# Questions on an antibody and its target, RidA

Target, enamine deaminase RidA from Streptomycetaceae (possibly one domain of it): MSRELIVRGKVPGYRYSPGVVVGDTAYLAGHFGVDGEGKLVADDVAGQGRRALENMGATLAAAGMRLGDVVSMRVWLTTYDDMPAFDAVYGEFFATDPPARTAFMVQRLPLGAAVELDAIAVRDSAEVKARLA

Starting antibody, heavy and light variable chains, each numbered sequentially: VH: DVQLQESGPSLVKPSQTLSLTCSVTGDDIAYDRYSWIRKFPGNRLEYMGFVFPKDNTLYNPSLKSRISITRDTSKNQYYLDLNSVTTEDTATYYCANRSFQYWGQGTLVTVSA VL: DIVLTQSPATLSVTPGNSVSLSCRASQSISILLHWYQQKSHESPRLLIKYATILQSGIPSRFSGSGSGTDFTLSINSVETEDFGMYFCQQNKDGQRTFGGGTKLEIK

Folding the sequences together gives this model.
Amino acid sequence: MSRELIVRGKVPGYRYSPGVVVGDTAYLAGHFGVDGEGKLVADDVAGQGRRALENMGATLAAAGMRLGDVVSMRVWLTTYDDMPAFDAVYGEFFATDPPARTAFMVQRLPLGAAVELDAIAVRDSAEVKARLA
Amino acid sequence: DVQLQESGPSLVKPSQTLSLTCSVTGDDIAYDRYSWIRKFPGNRLEYMGFVFPKDNTLYNPSLKSRISITRDTSKNQYYLDLNSVTTEDTATYYCANRSFQYWGQGTLVTVSA
Amino acid sequence: DIVLTQSPATLSVTPGNSVSLSCRASQSISILLHWYQQKSHESPRLLIKYATILQSGIPSRFSGSGSGTDFTLSINSVETEDFGMYFCQQNKDGQRTFGGGTKLEIK
Repeated sequence: MSRELIVRGKVPGYRYSPGVVVGDTAYLAGHFGVDGEGKLVADDVAGQGRRALENMGATLAAAGMRLGDVVSMRVWLTTYDDMPAFDAVYGEFFATDPPARTAFMVQRLPLGAAVELDAIAVRDSAEVKARLA
Repeated sequence: DVQLQESGPSLVKPSQTLSLTCSVTGDDIAYDRYSWIRKFPGNRLEYMGFVFPKDNTLYNPSLKSRISITRDTSKNQYYLDLNSVTTEDTATYYCANRSFQYWGQGTLVTVSA
Repeated sequence: DIVLTQSPATLSVTPGNSVSLSCRASQSISILLHWYQQKSHESPRLLIKYATILQSGIPSRFSGSGSGTDFTLSINSVETEDFGMYFCQQNKDGQRTFGGGTKLEIK
């Protein structure tokens, strides 16, 4: 199997790909609430979280995928106090049938960010086939 | 505990640059963000902006062309420069940490001839 | 710009009674509303983040509620140390603004 590299949104000078696609699966690097110059757009988790999700959507679009194709999300926070504010924004993008999600706290994030997101997406996986119990 | 203290002149003439220092103890400013806030006569508070690690800044748009927030991590200090001041910039200036749990005591800066 | 309107401007209360302070936003700010206390000659003190999250070291008689445009800070059984100014602050879209404040004073 070969891989496709997503290069859109890469911060110059760092060794990573914003995403790697193998078959129908995209493995995304960490995303932040940054503008086209790599500068944080807000000082808080809500503004950063919204832009991080938008940036993730743009990374996926470069591979012909969308946020609805995300099956697994990791949420990196620096305090659990931020979780309700992040979740309010997150729900705007994942109102129904959300992906699997793990959230946890780290001491610090790059850029002094309040949130970092990574994800795994599978092409054309947004439709729910069954609800298992 | 984290402690912050503002210092600088208490009187600045119109059209000059207002320059303040925030000295931080109990935390390393290289790894977090720090902010400036001011309180006008009449108790109106205004958030001015902050500096992130690697000197990334985000400013209140109302101050955009006049404000500069910088830092010296070797001295554990960060700075406010506000250019072209007028009497309307008379205020008590505060520095604060990212969580807004720790504030300096404030310093009154009067802008007058 | 998002405008925060606090009411009343002044609230007189006898210690032991409970009070509610109002903050209204000119547009929806979800839960991105924070409450501060400032006593005479002191720096502001963060009480509540994200409308409802009581900060460490703040007495449990303080609580916050609301979302969207209407927010309330409640103080159950006001104590003499609670008198002072109360400010709300929003930070939607990274642009922080403060309300005009409510003065809580002894009746």

All structures and binding outcomes here are computed, not measured, and none should be taken as an experimental finding.

## 1. Heavy p.Asp28Ser with light p.Leu32Ile

With heavy p.Asp28Ser (CDR-H1) and light p.Leu32Ile (CDR-L1), is binding to the target tightened or loosened?

Prediction: Tightened, by the look of it. Both replacements enter the incumbent. Heavy Asp28 has no steady contact, and Ser28 only grazes the target's Arg108. Light Leu32 packs against the target's Ala46, while Ile32 touches Asp44, Ala46 and Ala85 lightly. Nearby, heavy Asp27 gains a salt bridge with the target's Arg108, but heavy Tyr47 loses its hydrogen bond to Asp43. The new salt bridge may help, though the trial cannot say which replacement matters.

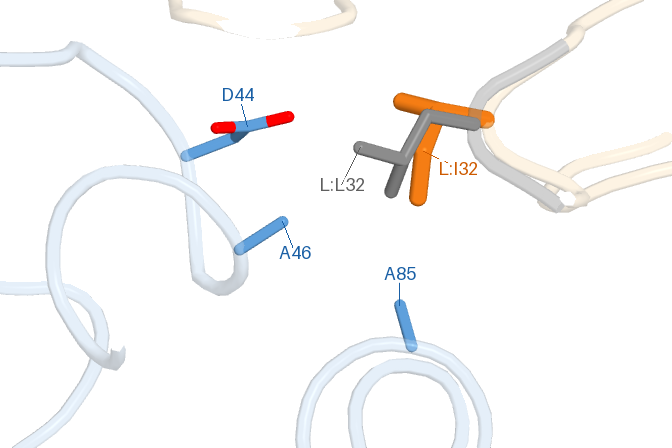
Close-up of light p.Leu32Ile, with the old side chain gray, the new one orange and the target's Asp44, Ala46 and Ala85 blue. Only one of the repeated predictions is pictured each time, with dashes for its possible hydrogen bonds; the text counts only contacts that most of the models share.

## 2. Heavy p.Phe52Tyr with light p.Ile31Val

Briefly: heavy p.Phe52Tyr (CDR-H2) with light p.Ile31Val (CDR-L1), and binding?

Prediction: Impairs it, badly. The incumbent stays. Heavy Phe52 packs on the target's Leu40 and Asp43; Tyr52 keeps Leu40 and adds a hydrogen bond to its backbone, but gives up the packing on Asp43. Light Ile31 sits firmly on the target's Pro84 and Ala85, where Val31 makes only slight contact. Valine's smaller side chain probably covers this nonpolar patch less well, but the two replacements are not separated.

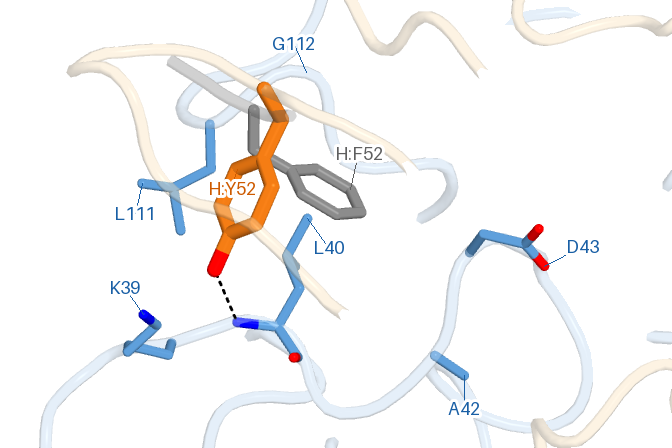
Close-up of heavy p.Phe52Tyr beside the target's Leu40 and Asp43.

## 3. Light p.Asn91Ser

How is the thermodynamic favourability of binding affected by light p.Asn91Ser, in CDR-L3?

Prediction: It goes up. Ser91 joins the incumbent. Asn91 hydrogen-bonds to the target's Asp43 and Asp44; Ser91 keeps only the bond to Asp44, and packs on it too. Light Tyr50 now also packs on and hydrogen-bonds to Asp44. The smaller serine may leave room for that tyrosine. As the only replacement, it earns the predicted gain itself.

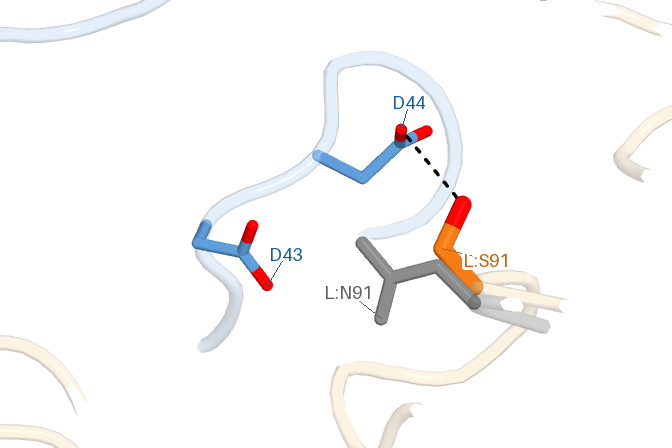
Close-up of light p.Asn91Ser beside the target's Asp43 and Asp44.

## 4. Light p.Ile53His with light p.Arg96Lys

With light p.Ile53His (CDR-L2) and light p.Arg96Lys (CDR-L3), is binding to the target tightened or loosened?

Prediction: Loosened, and heavily, by the look of it. The incumbent stays. His53 still packs on the target's Pro84 but loses Asp81. Lys96 keeps arginine's salt bridges with Asp43 and Asp44 but not its packing on Asp43. Light Tyr50 also loses its contacts with Asp44. Keeping the positive charge at 96 seems not to be enough here, though His53 may share the blame.

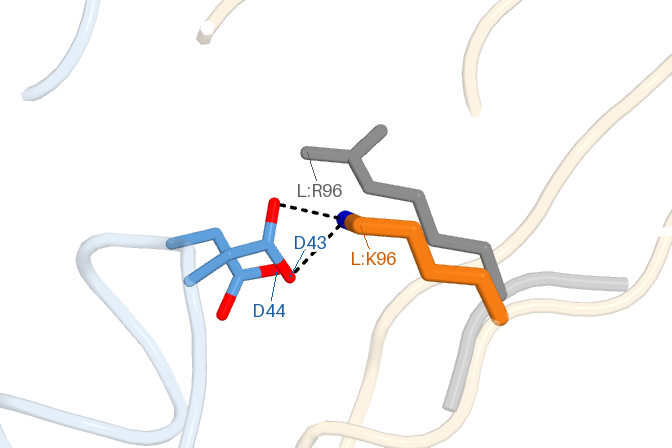
Close-up of light p.Arg96Lys beside the target's Asp43 and Asp44.

## 5. Heavy p.Phe52Leu

Briefly: heavy p.Phe52Leu, in CDR-H2, and binding?

Prediction: Impairs it, by a wide margin. The incumbent keeps Phe52. Leu52 still packs on the target's Leu40 but, like Tyr52 before it, no longer on Asp43. Heavy Arg33 loses its hydrogen bond to the backbone of Gly112, and light Tyr50 its bond to Asp44, while heavy Tyr47 gains one to Asp43. Leucine is smaller and has no aromatic ring, so it probably fills the site less well. Here the replacement stands alone, so the predicted loss is its own.

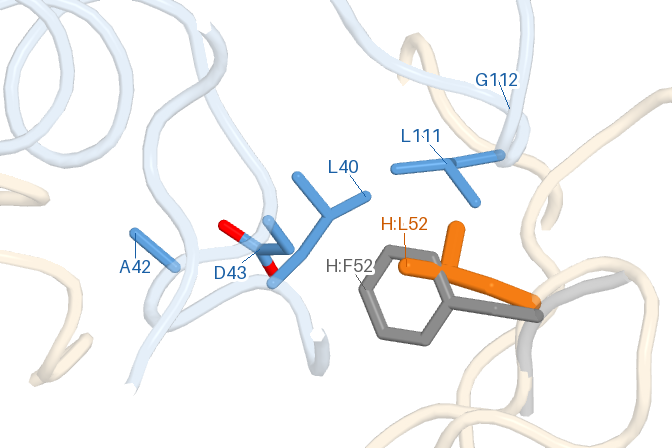
Close-up of heavy p.Phe52Leu beside the target's Leu40 and Asp43.

## 6. Heavy p.Tyr31Phe, p.Phe52Met and p.Arg98Gly

How is the thermodynamic favourability of binding affected by heavy p.Tyr31Phe (CDR-H1), p.Phe52Met (CDR-H2) and p.Arg98Gly (CDR-H3) together?

Prediction: It goes down, a long way. The incumbent stays. Phe31 packs on the target's Arg108 much as Tyr31 does. Met52 packs on Lys39 and Leu40 but again leaves Asp43. Arg98 has only a light touch on Thr78, and Gly98 has none. Methionine, flexible and not aromatic, may be a poor stand-in for phenylalanine, but the three replacements cannot be told apart.

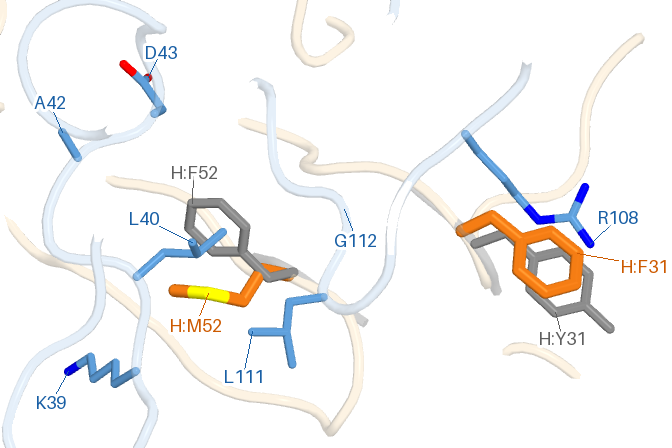
Close-up of heavy p.Phe52Met and p.Tyr31Phe beside the target's Lys39, Leu40, Asp43 and Arg108.

## 7. Heavy p.Tyr31Glu, p.Lys54Leu and p.Thr57Glu

With heavy p.Tyr31Glu (CDR-H1), p.Lys54Leu and p.Thr57Glu (both CDR-H2), is binding to the target tightened or loosened?

Prediction: Loosened, and severely, by the look of it. The incumbent stays. Glu31 trades tyrosine's packing on the target's Arg108 for a salt bridge, while heavy Asp27 loses its own salt bridge with that arginine. Leu54 cannot replace the hydrogen bond from Lys54 to the target's Tyr14. Position 57 merely grazes Lys39 before and after. Heavy Arg33 also lets go of the backbones of Asp43 and Gly112. The new acid may simply compete with Asp27 for Arg108; no single replacement can be blamed.

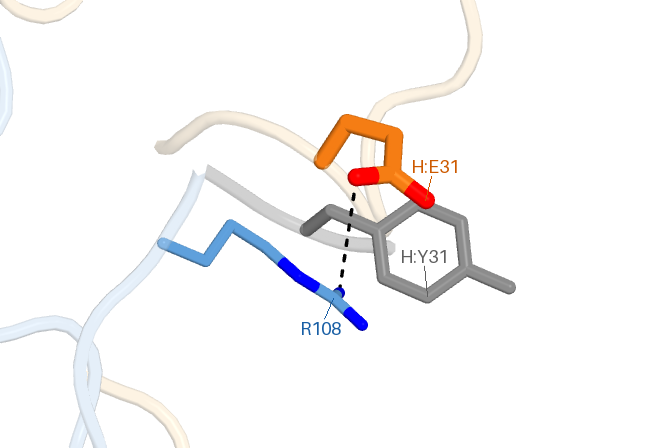
Close-up of heavy p.Tyr31Glu beside the target's Arg108, with the old binder laid onto the new pose.

## 8. Heavy p.Pro53Thr with light p.Arg96Trp

Briefly: heavy p.Pro53Thr (CDR-H2) with light p.Arg96Trp (CDR-L3), and binding?

Prediction: Impairs it, strongly. The incumbent stays. Pro53 packs on the target's Leu111 and Gly112, and Thr53 finds no steady contact. Trp96 still packs on Asp43 but, being uncharged, cannot keep the salt bridges with Asp43 and Asp44. Heavy Arg33 picks up a salt bridge with Asp43, yet heavy Phe52 loses its packing on Leu40 and Asp43. Losing the charge at 96 probably hurts, but Thr53 may contribute.

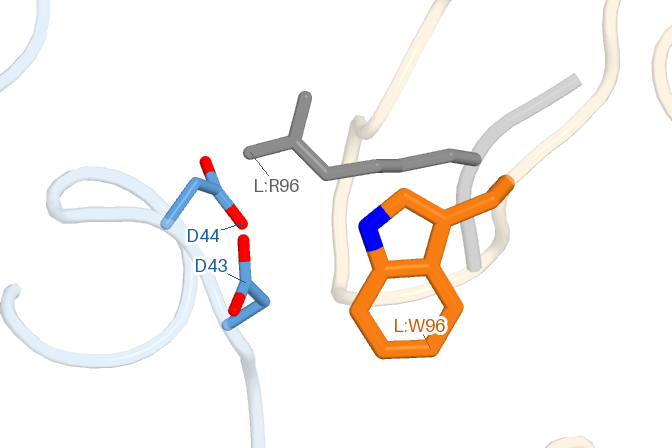
Close-up of light p.Arg96Trp beside the target's Asp43 and Asp44.

## 9. Light p.Ile32Leu, p.Gln55Met and p.Gln95Lys

How is the thermodynamic favourability of binding affected by light p.Ile32Leu (CDR-L1), p.Gln55Met (CDR-L2) and p.Gln95Lys (CDR-L3) together?

Prediction: It goes up. All three enter the incumbent, which returns position 32 to its starting leucine. Leu32 packs on the target's Ala46, as Ile32 does. Met55 swaps a hydrogen bond to Asp81 for a glancing touch, and position 95 has no steady contact either way. Heavy Arg33 loses its bond to the backbone of Gly112. These contacts do not explain the gain, nor show which replacement brings it.

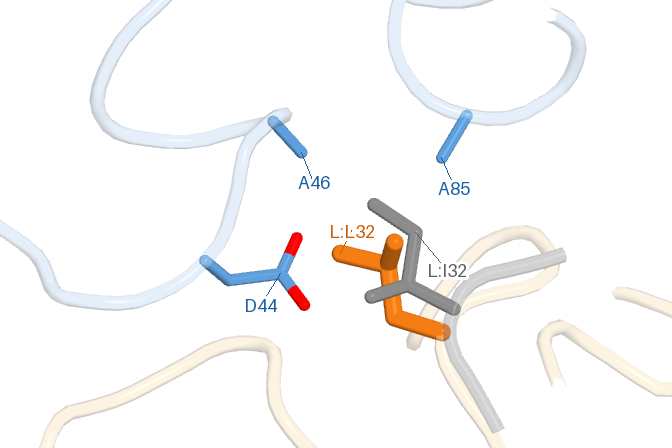
Close-up of light p.Ile32Leu beside the target's Asp44, Ala46 and Ala85.

## 10. Heavy p.Tyr31Asp

With heavy p.Tyr31Asp, in CDR-H1, is binding to the target tightened or loosened?

Prediction: Loosened, by the look of it. The incumbent keeps Tyr31. Asp31 still packs on the target's Arg108 and adds a salt bridge, but heavy Lys54 loses its hydrogen bond to Tyr14. Light Lys49 shifts its salt bridge from Asp82 to Asp81. The opposite charge apparently does not make up for losing tyrosine's larger aromatic side chain.

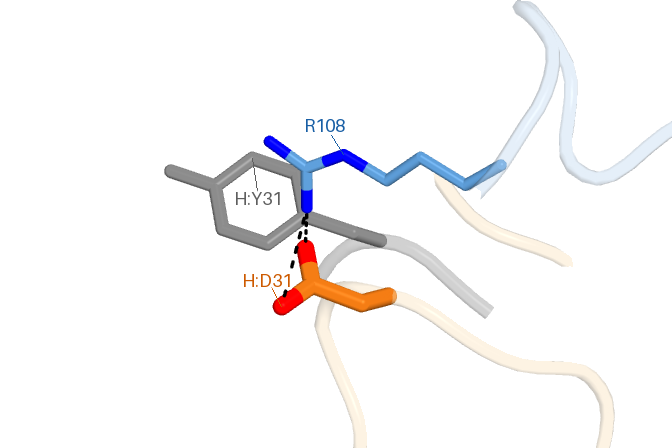
Close-up of heavy p.Tyr31Asp beside the target's Arg108.

## 11. Light p.Met55Gln, p.Lys92His and p.Arg96Trp

Briefly: light p.Met55Gln (CDR-L2) with p.Lys92His and p.Arg96Trp (both CDR-L3), and binding?

Prediction: Impairs it, greatly. The incumbent stays. Gln55 grazes the target's Asp81 just as Met55 does, and position 92 has no steady contact before or after. Trp96 packs on Asp43 but loses arginine's salt bridge. Heavy Phe52 and Leu58 stop packing on Asp43, though heavy Arg33 gains a salt bridge with it. The lost charge at 96 is the likeliest cause, but not an isolated one.

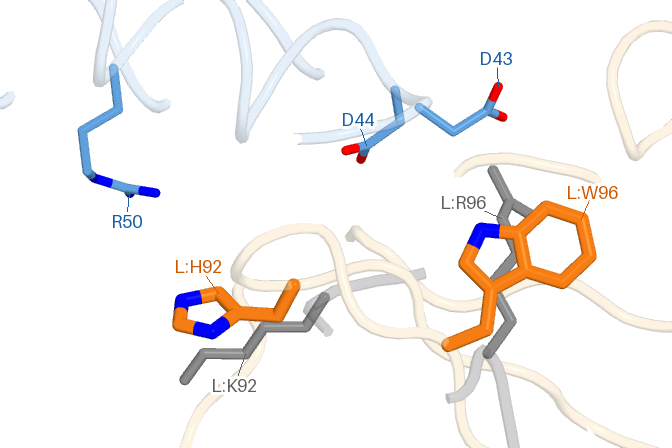
Close-up of light p.Arg96Trp and p.Lys92His beside the target's Asp43, Asp44 and Arg50.

## 12. Heavy p.Pro53Leu with light p.Ser91Gly

How is the thermodynamic favourability of binding affected by heavy p.Pro53Leu (CDR-H2) with light p.Ser91Gly (CDR-L3)?

Prediction: It goes down, steeply. The incumbent stays. Pro53 packs on the target's Leu111 and Gly112, and Ser91 packs on and hydrogen-bonds to Asp44. The modelled placement of the new pair is too uncertain for its contacts to be read. Glycine has no side chain to stand in for serine's, which may matter, but Leu53 could be equally responsible.

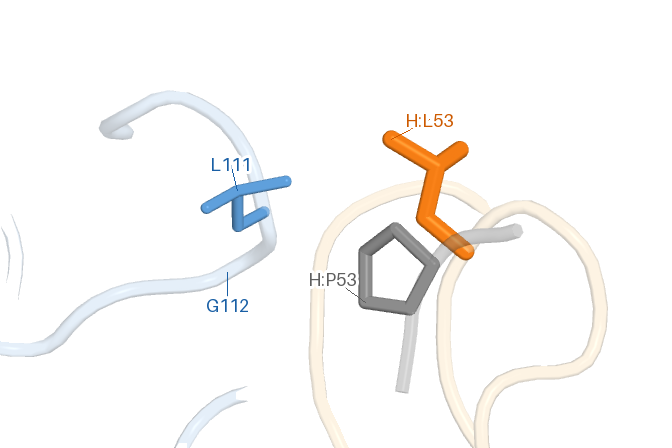
Close-up of heavy p.Pro53Leu beside the target's Leu111 and Gly112.

## 13. Heavy p.Ser99Asp

With heavy p.Ser99Asp, in CDR-H3, is binding to the target tightened or loosened?

Prediction: Seemingly neither. The incumbent keeps Ser99. Neither side chain has a steady contact with the target, which fits the flat result. Small gains appear elsewhere: heavy Arg33 bonds to the backbone of Gly112, and light Lys49 packs on Asp81.

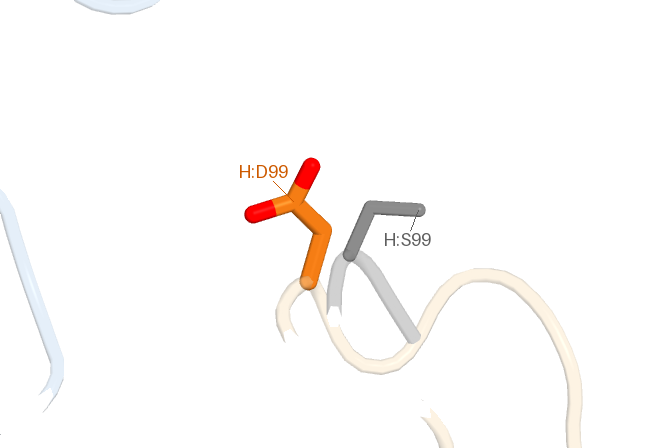
Close-up of heavy p.Ser99Asp, with no target residue close enough to be drawn.

## 14. Light p.Ile31Leu with light p.Arg96Trp

Briefly: light p.Ile31Leu (CDR-L1) with light p.Arg96Trp (CDR-L3), and binding?

Prediction: Impairs it, profoundly. The incumbent stays. Ile31 packs on the target's Pro84 and Ala85; Arg96 packs on Asp43 and forms a salt bridge with it. The model gives no trustworthy position for the altered antibody, so its new contacts stay unknown. Tryptophan's lack of charge is again a plausible cause, with Leu31 not ruled out.

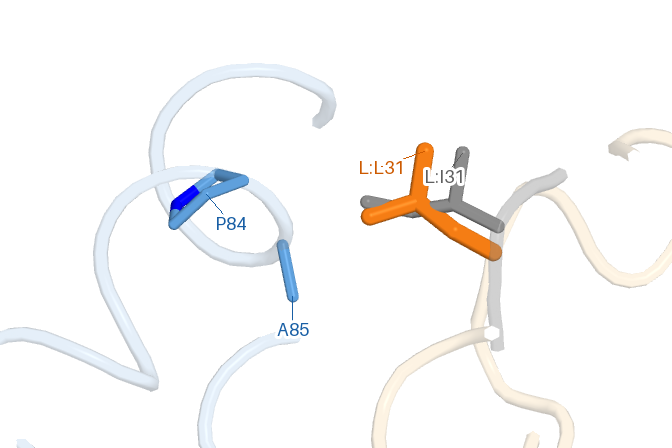
Close-up of light p.Ile31Leu beside the target's Pro84 and Ala85.

## The best design

The final incumbent is the design from trial 9. It differs from the start by heavy p.Asp28Ser and light p.Gln55Met, p.Asn91Ser and p.Gln95Lys, and is predicted to bind far better.

Final antibody, heavy and light chains: VH: DVQLQESGPSLVKPSQTLSLTCSVTGDSIAYDRYSWIRKFPGNRLEYMGFVFPKDNTLYNPSLKSRISITRDTSKNQYYLDLNSVTTEDTATYYCANRSFQYWGQGTLVTVSA VL: DIVLTQSPATLSVTPGNSVSLSCRASQSISILLHWYQQKSHESPRLLIKYATILMSGIPSRFSGSGSGTDFTLSINSVETEDFGMYFCQQSKDGKRTFGGGTKLEIK

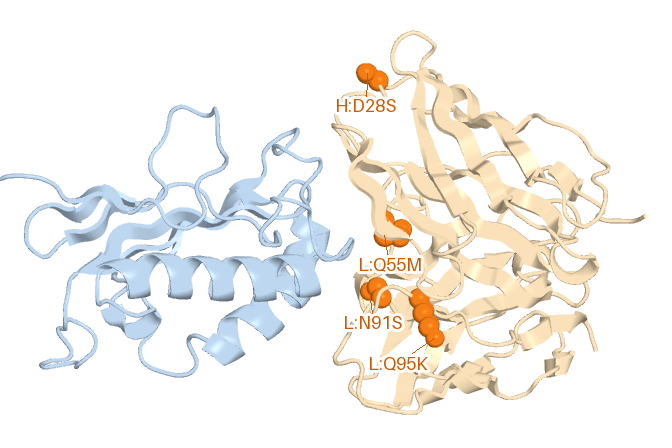
The whole final complex, target pale blue and binder pale orange, with the side chains that differ from the start as orange spheres.

## What does this target want from a binder?

The predictions favor a positive side chain facing the target's acidic Asp43, framed by nonpolar and aromatic packing. At light 96 they favor arginine: tryptophan and lysine both fare far worse, though always alongside other replacements. At heavy 52 they favor phenylalanine. Leucine alone is costly, tyrosine and methionine fail in company, and all three lose the packing on Asp43.

At heavy 31, tyrosine suits Arg108 better than aspartate does, so an added acid is no sure gain; glutamate and phenylalanine fail only in combinations. At light 91, a small hydrogen-bonding serine facing Asp44 beats asparagine, while glycine is doubtful.

Proline at heavy 53, against Leu111 and Gly112, and isoleucine at light 31 and 53, near Pro84, look worth keeping, as does lysine at heavy 54, near Tyr14. Their replacements were never tried alone, so that advice is tentative. Light 32 accepts leucine or isoleucine within improved combinations, and heavy 99, away from the target, tolerates aspartate.